# Antibody Fv variants against poplar plastocyanin B

This site on plastocyanin B from Populus nigra poses a mixed chemical problem. Acidic loops, which are costly to strip of water, lie near small nonpolar residues and exposed backbone, and one binder must suit both surfaces.

Target: VDVLLGADDGSLAFVPSEFSVPAGEKIVFKNNAGFPHNVLFDEDAVPSGVDVSKISMSEEDLLNAKGETFEVALSDKGEYTFYCSPHQGAGMVGKVIVN

Starting Fv: VH: EVQLVESGGGLVQPGGSLRLSCAASGFTLKDYGINWVRQAPGKGLEWVGEIITRSKRSTTHYAESVKGRFTISRDDSKNSLYLQMNSLKTEDTAVYYCARDHPNFGDGSFDFNAMPPWGQGTTVTVSS VL: DIVMTQTPLSLSVTPGQPASISCKSSQSVPKSRGRILFNWVLQKPGQSPQRLIYEASKRDSGVPDRFSGSGSGTDFTLKISRVEAEDVGVYYCMQLAWPPTFGQGTKLEIK

Modelled complex:
């Protein structure tokens, strides 16, 4: 599943911002517009027992150029919330359901 | 009334340290991104750094000119923000402002009209 | 970082005449839910900066209607239809995405 970081119209958003994937399927976040961006999972909004540090970029890591990617596969079933740290106040937040 | 009040400026020698404070009233500081901005005498505005918070985690970022020397921290019980400035240089001489940014948890209902004016600033002079 | 470039850096204007300030960004200024993250700020002599225009075109509370902002993407303009003595100061454009960045400032004076 491919997810854009920043919409073509300049909006600070994940595209798509909500989606479902099978457990273990690769999610590819691709830097598109309005960068820099990163991808962090919200520790209060993931399935029980998930260690967000193993699926998130470091707070200090940023994707700075168009086309850079961050890839992750989520093995635990459930609902995950993720966000872009520098743009979380602008509403750059997403949700994935792992089946 | 929403206010930000900076304090703690003063005269310090190069290589010295100083801690600035930013006291907030009329809103909960930790719910917003907060920036430090400075203005050298006769110069324009320069972003210094920020603190933003999601859930229990706070992230700080800094301009390259101050990275490694300045640290932003927050005391939620006092609704106050601090800028710890170490290894000060003469080019750090400026008026320092704190300024509220967007809410940390954006849901698309931002009220840009609620952003306060900047505080009055606090002056830091780094001189021999 | 998004570099904001203002022109002119200085204006000397006869009272009652119009003024126009341009601000160009090195890349498109981002949006948050349809809102352009671009402001104009005025710093009057001896005062702290104060917001004039937000979302590129919206006047802040108490700002006279002789001030107007326009633009999107990389090109933004502040216009004052009739300059008054109280308008003197330095005008900054700024973008509020991350990190916030400012233009160099435009000093407005009365001749």
């Amino acid at each position: 599943v491919d997810v854009l970081l920043g919409a073509d119209d300049g909006s600070l958003a994940f595209v798509p911002s909500e989606f479902s994937v099978p457990a273990g399927e690769k999610i590819v976040f691709k830097n598109n517009a309005g960068f820099p961006h990163n991808v962090l999972f919200d520790e209060d909004a993931v399935p029980s027992g998930v260690d967000v540090s193993k699926i998130s970029m470091s707070e200090e890591d940023l994707l700075n150029a168009k086309g850079e990617t961050f890839e992750v596969a989520l093995s635990d079933k459930g609902e995950y919330t993720f966000y872009c740290s520098p743009h979380q106040g602008a509403g750059m937040v997403g949700k994935v359901i792992v089946n | 009334e929403v206010q930000l009040v900076e304090s703690g400026g003063g005269l310090v020698q190069p290589g010295g340290s100083l801690r600035l404070s930013c006291a907030a009233s009329g809103f909960t500081l930790k719910d917003y991104g907060i920036n430090w901005v400075r203005q050298a005498p006769g110069k324009g505005l320069e972003w210094v750094g920020e603190i933003i918070t999601r859930s229990k985690r706070s992230t700080t970022h800094y301009a390259e000119s101050v990275k490694g020397r300045f640290t932003i921290s927050r005391d939620d019980s006092k609704n106050s923000l601090y800028l710890q400035m170490n290894s000060l240089k003469t080019e750090d001489t400026a008026v320092y402002y704190c300024a509220r940014d967007h809410p940390n948890f954006g849901d698309g209902s931002f009220d840009f009209n609620a952003m306060p004016p900047w505080g009055q600033g606090t002056t830091v002079t780094v001189s021999s | 970082d998004i570099v904001m470039t203002q022109t002119p850096l200085s204006l000397s204007v006869t009272p009652g005449q119009p003024a126009s300030i341009s601000c160009k960004s090195s890349q498109s200024v981002p949006k948050s839910r349809g809102r352009i993250l671009f402001n104009w700020v005025l710093q009057k002599p001896g005062q702290s900066p104060q917001r004039l225009i937000y979302e590129a075109s919206k006047r802040d509370s108490g700002v006279p209607d002789r001030f107007s902002g326009s633009g999107s993407g990389t090109d933004f303009t502040l216009k004052i239809s009739r300059v008054e003595a109280e308008d003197v100061g330095v005008y900054y454009c700024m973008q509020l995405a991350w990190p916030p960045t400012f233009g160099q400032g435009t000093k407005l004076e009365i001749k």

All structures and binding outcomes here are computed, and none has been checked by experiment. H: and L: mark the binder's heavy and light chains, each numbered sequentially; unprefixed residues are the target's. Each variant is built on and compared with the template, the best design so far.

## H:Phe110Tyr

H:Phe110 in CDR-H3 rests against Gly89 and Ala90 in a target helix. Predicted binding after the substitution is weaker. Tyrosine holds no steady contact, perhaps because its hydroxyl is hard to accommodate in this pose.

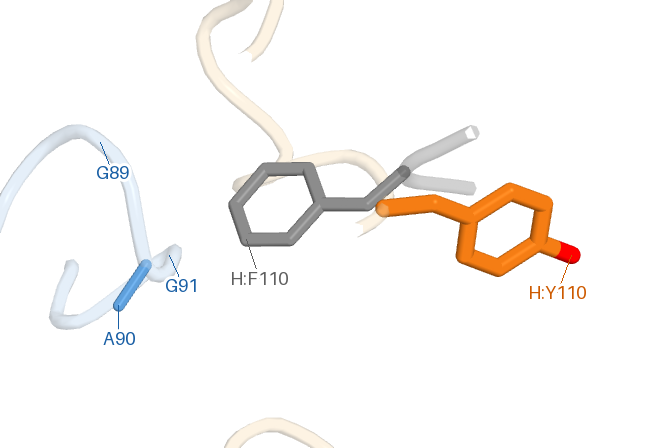
H:Phe110Tyr near Gly89, Ala90 and Gly91, with the old side chain gray, the new one orange and target residues blue. These views use one predicted model apiece and draw its polar contacts as dashes; some don't hold up in repeat predictions, and the text doesn't count them.

## H:Asn104Ser + L:Trp98Val

H:Asn104 grazes Gln88 and Gly89, while L:Trp98 in CDR-L3 covers Pro36, Leu62, Pro86 and His87. The pair is predicted to be very unfavorable. No reliable pose emerges; losing the broad aromatic surface is a plausible but unisolated cause.

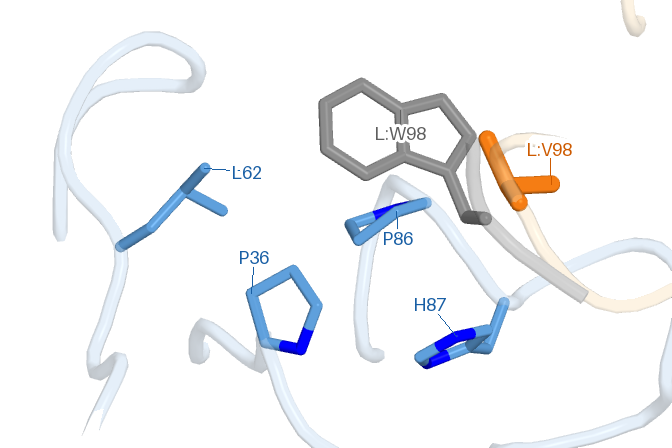
L:Trp98Val beside Pro36, Leu62, Pro86 and His87.

## H:Phe105Leu

H:Phe105 in CDR-H3 only brushes Gln88. Incorporating leucine is expected to reduce affinity. The pose becomes uncertain, which so marginal a contact does not explain.

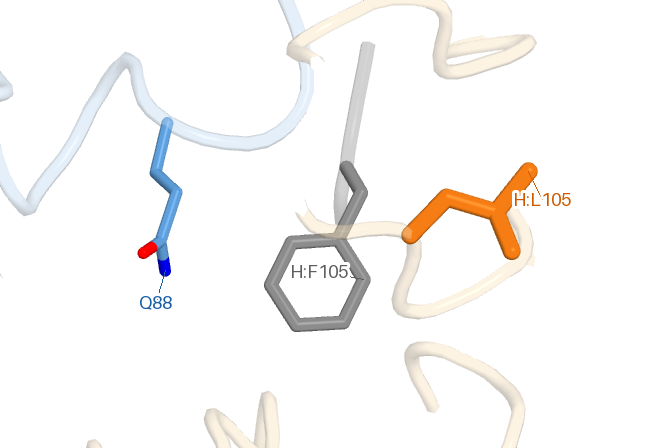
H:Phe105Leu near Gln88.

## H:Thr53Lys

H:Thr53 in CDR-H2 lies just within reach of Gln88. Modelled binding with lysine is weaker. Lysine finds no lasting partner and the pose shifts: H:Arg54 trades its Asp42 salt bridge for Glu43 and Glu59, while H:Arg57 loses its bridge to Glu59. Extra positive charge seems to disturb existing pairings.

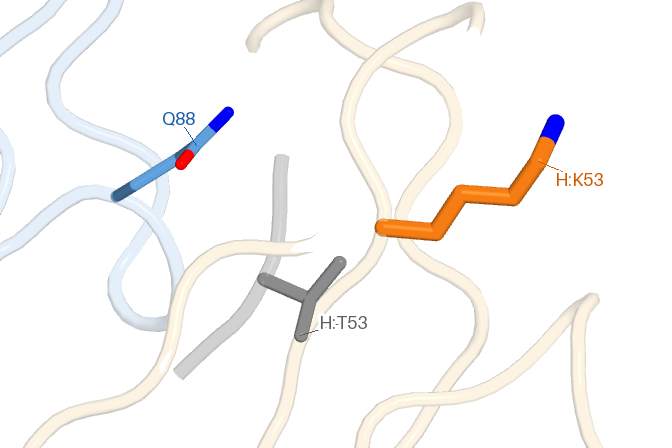
H:Thr53Lys near Gln88.

## H:Arg54Gln + H:Pro103Asn + H:Phe105Asn

H:Arg54 pairs with Asp42 and lies against Tyr83 and Gln88; H:Pro103 and H:Phe105 skim Gly89 and Gln88, respectively. The combination is computed to be strongly unfavorable. No dependable pose results, possibly reflecting both lost charge and a looser CDR-H3.

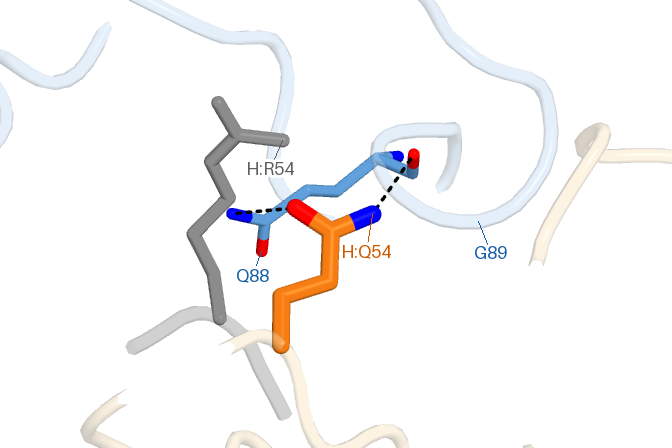
H:Arg54Gln with Gln88 and Gly89, the old binder overlaid on the new pose.

## H:Gly106Thr + H:Asp107Phe + H:Gly108Asp

In CDR-H3, H:Gly106 shares a backbone hydrogen bond with Gln88, while the other two lack stable contacts. Incorporating all three is predicted to boost affinity greatly, and this becomes the template.

The pose shifts and that bond disappears, but H:Phe107 now spans Ser17 and the strand residues Glu18, Val93, Gly94 and Lys95. H:Asp108 grazes Lys95, and H:Phe105 settles onto Ala90 and Gly91. Burying the new ring against valine and the aliphatic parts of charged side chains probably helps, although the substitutions are not tested separately.

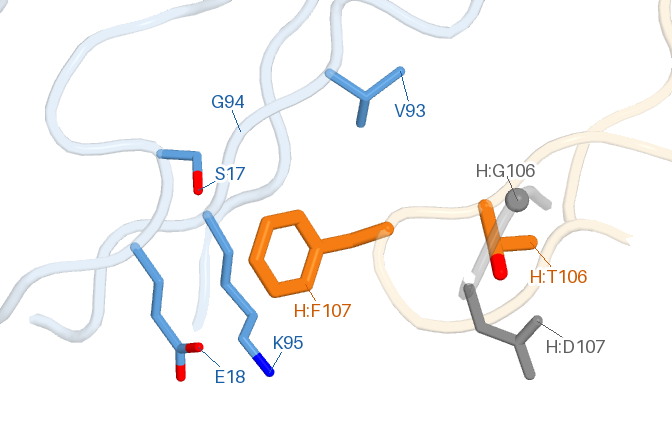
H:Asp107Phe + H:Gly106Thr with Ser17, Glu18, Val93, Gly94 and Lys95, the old binder overlaid on the new pose.

## H:His102Tyr + H:Phe107Thr

H:His102 hydrogen-bonds to the Gly89 backbone, and H:Phe107 covers the strand patch. Predicted binding after these substitutions is far weaker. In a shifted pose, tyrosine meets Gly89 and Ala90, threonine holds nothing, and H:Phe105 leaves Ala90 and Gly91. Threonine may be too small to replace the ring.

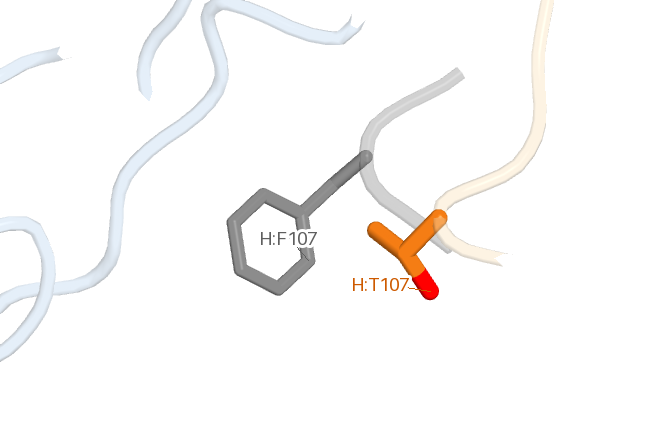
H:Phe107Thr, with the old binder overlaid on the new pose.

## H:Phe107Ile + L:Ser32Ala + L:Trp98Phe

H:Phe107 occupies the strand patch, L:Ser32 in CDR-L1 hydrogen-bonds to the Ala90 backbone, and L:Trp98 touches Pro86. The set is modelled as probably unfavorable. L:Ala32 stays against Ala90, and L:Phe98 reaches Pro36, Pro86 and His87, but isoleucine makes no lasting contact. Hydrophobicity alone may not suffice at H:107.

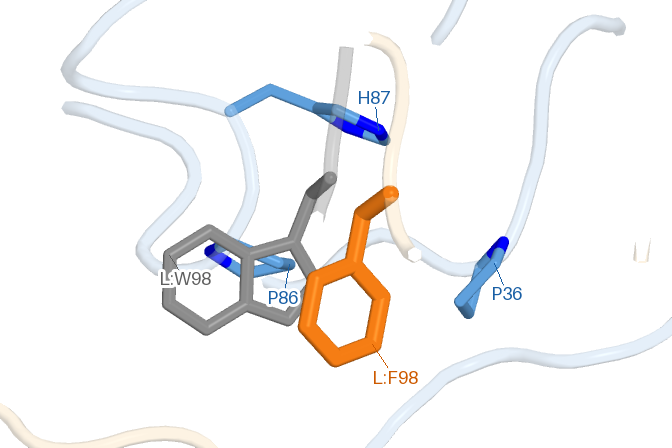
L:Trp98Phe beside Pro36, Pro86 and His87.

## H:Phe107Asp + H:Asn113Tyr + L:Arg35Tyr

H:Phe107 lies on the strands, H:Asn113 has no steady partner, and L:Arg35 hydrogen-bonds to the Ala90 backbone. Incorporating these substitutions is expected to reduce affinity sharply. The pose is unresolved; replacing the ring with a carboxylate near Glu18 could contribute.

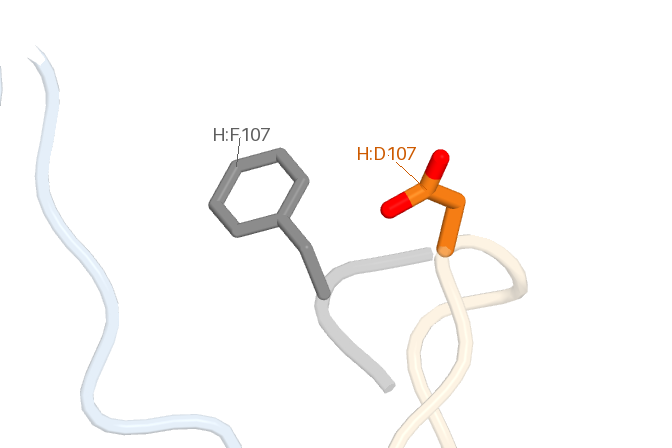
H:Phe107Asp, with the old binder overlaid on the new pose.

## H:Arg54Val + H:Phe107Asn + H:Asp108Tyr

H:Arg54 bridges to Asp42, H:Phe107 covers the strands, and H:Asp108 brushes Lys95. Computed binding afterward is much weaker. No trustworthy pose remains, plausibly because two separate anchors go at once.

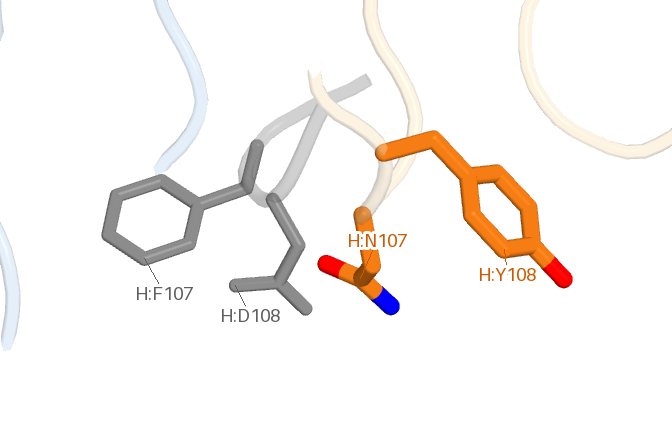
H:Phe107Asn + H:Asp108Tyr, with the old binder overlaid on the new pose.

## L:Ser32Gly

L:Ser32 sits against Ala90 and hydrogen-bonds to its backbone. Glycine is predicted to be favorable and joins the template. It only skims Leu12 and Ala90; elsewhere, L:Leu37 leaves Leu12 and H:Arg54 gains a hydrogen bond to Gln88. These contacts do not clearly explain the gain, though glycine may let CDR-L1 relax.

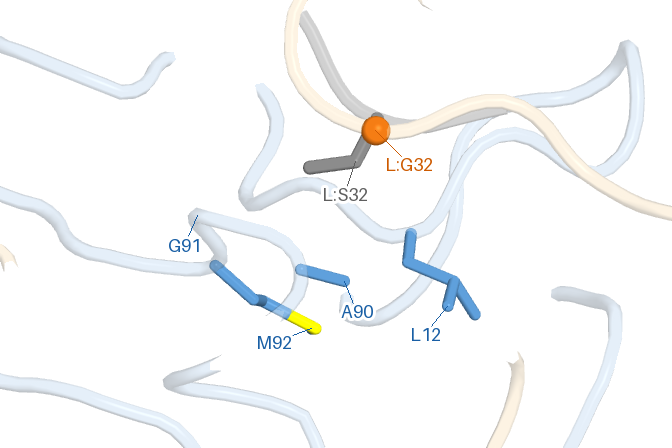
L:Ser32Gly near Leu12, Ala90, Gly91 and Met92.

## H:Ile52Trp + H:Ser58Thr

In CDR-H2, H:Ile52 leans on Gln88 and H:Ser58 has no regular contact. Incorporating both is expected to leave affinity about the same, so the template stays. Tryptophan adds Gly89 and threonine grazes Glu59, but L:Arg33 loses its hydrogen bond to Gly91. Gains and losses may cancel.

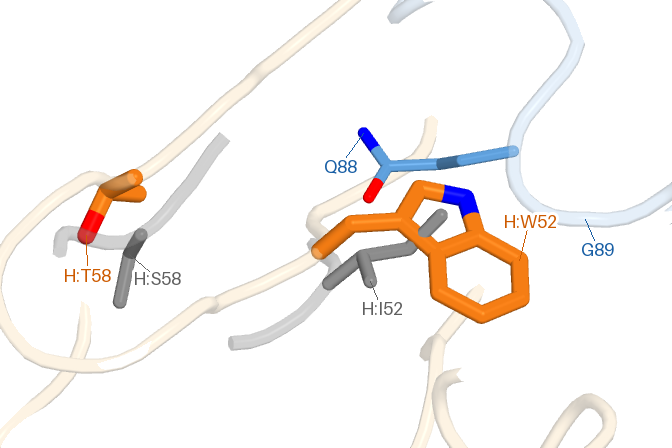
H:Ile52Trp + H:Ser58Thr with Gln88 and Gly89.

## H:His102Arg + L:Trp98Phe

H:His102 now only brushes Gly89, and L:Trp98 rests on Pro86. Predicted binding after the pair is slightly stronger, and both enter the template. Arginine hydrogen-bonds to the Gly89 backbone while phenylalanine retains Pro86. A longer donor may reach the carbonyl more easily, but either substitution could be responsible.

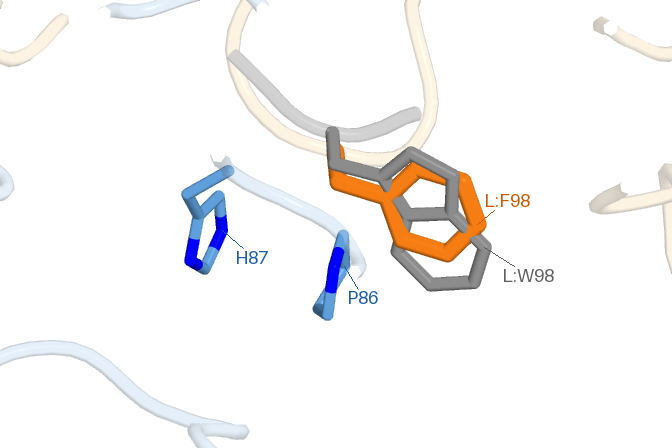
L:Trp98Phe beside Pro86 and His87.

## H:Phe110Tyr + L:Arg35Tyr + L:Phe98Trp

Neither H:Phe110 nor L:Arg35 steadily touches the target in this template; L:Phe98 contacts Pro86. The trio is computed to be unfavorable. Neither tyrosine engages, tryptophan adds Pro36, and H:Ser55 loses its packing against Asp44. The contacts offer no clear cause.

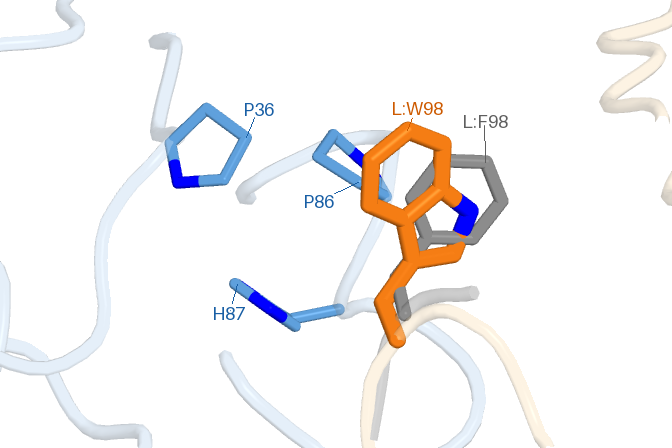
L:Phe98Trp beside Pro36, Pro86 and His87.

## H:Phe105Tyr + H:Phe110Tyr + L:Phe98Trp

H:Phe105 covers Ala90 and Gly91, H:Phe110 is unengaged, and L:Phe98 meets Pro86. Incorporating these substitutions is predicted to reduce affinity. H:Tyr105 moves to Gln88 and Gly89, H:Tyr110 takes over Ala90 and Gly91, and tryptophan keeps Pro86. Both tyrosines hydrogen-bond to target backbone, but H:Arg102 loses its bond to Gly89, suggesting that new contacts displace useful ones.

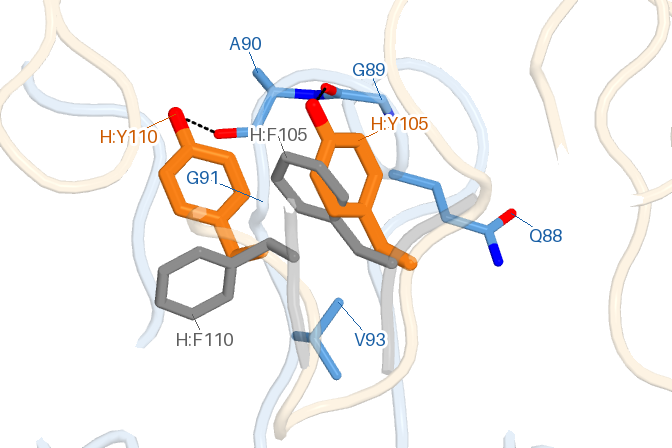
H:Phe105Tyr + H:Phe110Tyr near Gln88, Gly89, Ala90 and Gly91.

## H:Thr59Asn + H:Phe105Leu

H:Thr59 in CDR-H2 hydrogen-bonds to Glu59, and H:Phe105 lies over Ala90 and Gly91. Modelled binding afterward is about the same, and neither substitution is kept. Asparagine bonds to Tyr83 and Gln88, while leucine retains only Gly91. The new bonds may offset lost packing, or this template may tolerate leucine better than the start does.

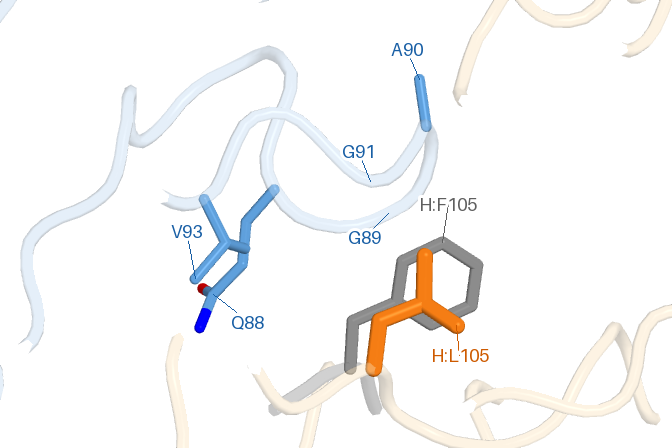
H:Phe105Leu near Gln88, Gly89, Ala90, Gly91 and Val93.

## H:Arg54Tyr + H:Ser55Arg + L:Pro30Val

H:Arg54 engages Asp42, Tyr83 and Gln88; H:Ser55 contacts Glu43 and Asp44; L:Pro30 rests on Leu12. The combination is predicted to be highly unfavorable. No convincing pose forms, suggesting that a neighboring arginine cannot replace H:Arg54, though all three changes may contribute.

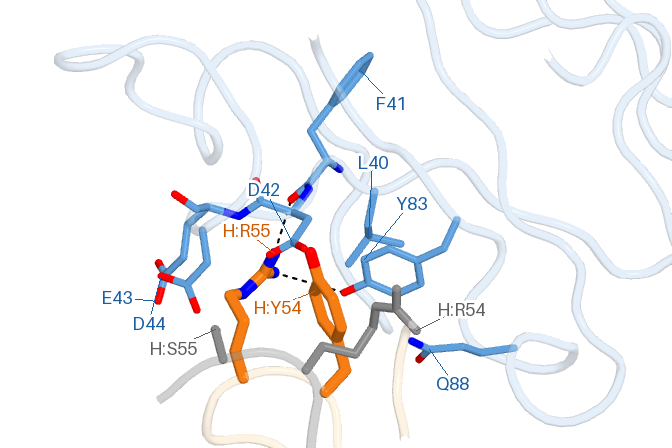
H:Arg54Tyr + H:Ser55Arg near Asp42, Glu43, Asp44, Tyr83 and Gln88.

## H:Ile52Trp

H:Ile52 still contacts Gln88. Incorporating tryptophan alone is not expected to alter affinity appreciably, and the template stays. The ring adds Gly89, H:Arg54 switches to Glu43, and H:Lys56 takes over Asp42, apparently an even exchange.

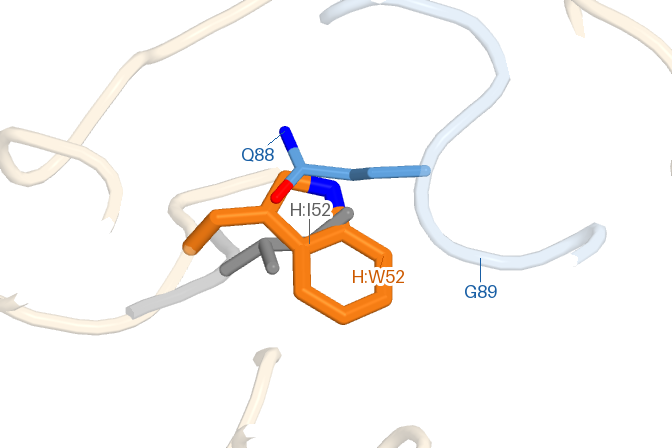
H:Ile52Trp beside Gln88 and Gly89.

## L:Arg33Ala

L:Arg33 in CDR-L1 lies against Gly91 and hydrogen-bonds to its backbone. Predicted binding with alanine is weaker. Alanine makes a backbone hydrogen bond with Ala90, and H:Asp108 gains a salt bridge to Lys95, but these seemingly fail to replace arginine's reach and packing.

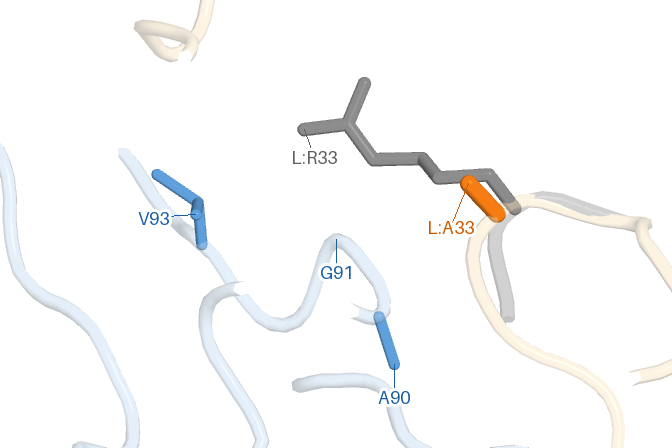
L:Arg33Ala near Ala90, Gly91 and Val93.

## The resulting design

The best design carries H:His102Arg + H:Gly106Thr + H:Asp107Phe + H:Gly108Asp + L:Ser32Gly + L:Trp98Phe. Its interface is modelled with confidence, and its predicted binding is far stronger than the start's.

Final Fv: VH: EVQLVESGGGLVQPGGSLRLSCAASGFTLKDYGINWVRQAPGKGLEWVGEIITRSKRSTTHYAESVKGRFTISRDDSKNSLYLQMNSLKTEDTAVYYCARDRPNFTFDSFDFNAMPPWGQGTTVTVSS VL: DIVMTQTPLSLSVTPGQPASISCKSSQSVPKGRGRILFNWVLQKPGQSPQRLIYEASKRDSGVPDRFSGSGSGTDFTLKISRVEAEDVGVYYCMQLAFPPTFGQGTKLEIK

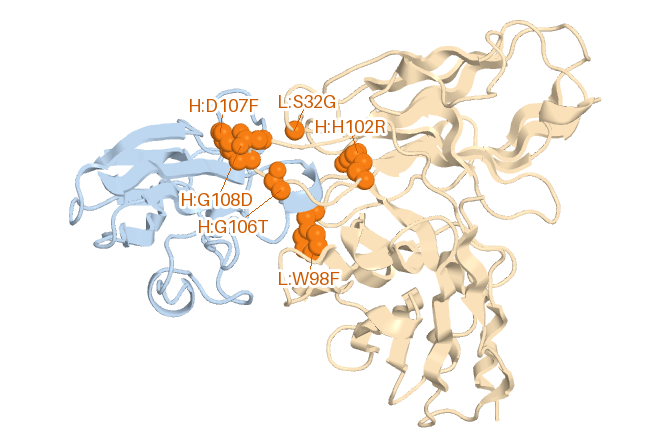
The final complex, with the target pale blue, the binder pale orange and side chains that differ from the start as orange spheres.

## What this target wants

The predictions favor two anchors: phenylalanine at H:107 across the patch around Val93, and arginine at H:54 beside Asp42, Tyr83 and Gln88. Variants replacing either fare far worse, except the one with H:Ile107, which is only probably worse. All of them carry other substitutions too.

Along Gly89 to Gly91, the predictions favor long hydrogen-bond donors to the backbone, L:Arg33 and more tentatively H:Arg102, with H:Phe105 supplying nonpolar cover. They also prefer glycine at L:32 and an aromatic ring at L:98 against Pro86. H:52 accepts isoleucine or tryptophan about equally.

They disfavor tyrosine at H:110, alanine at L:33 and lysine at H:53. Near these acidic loops, well-placed positive charge appears to matter more than additional charge.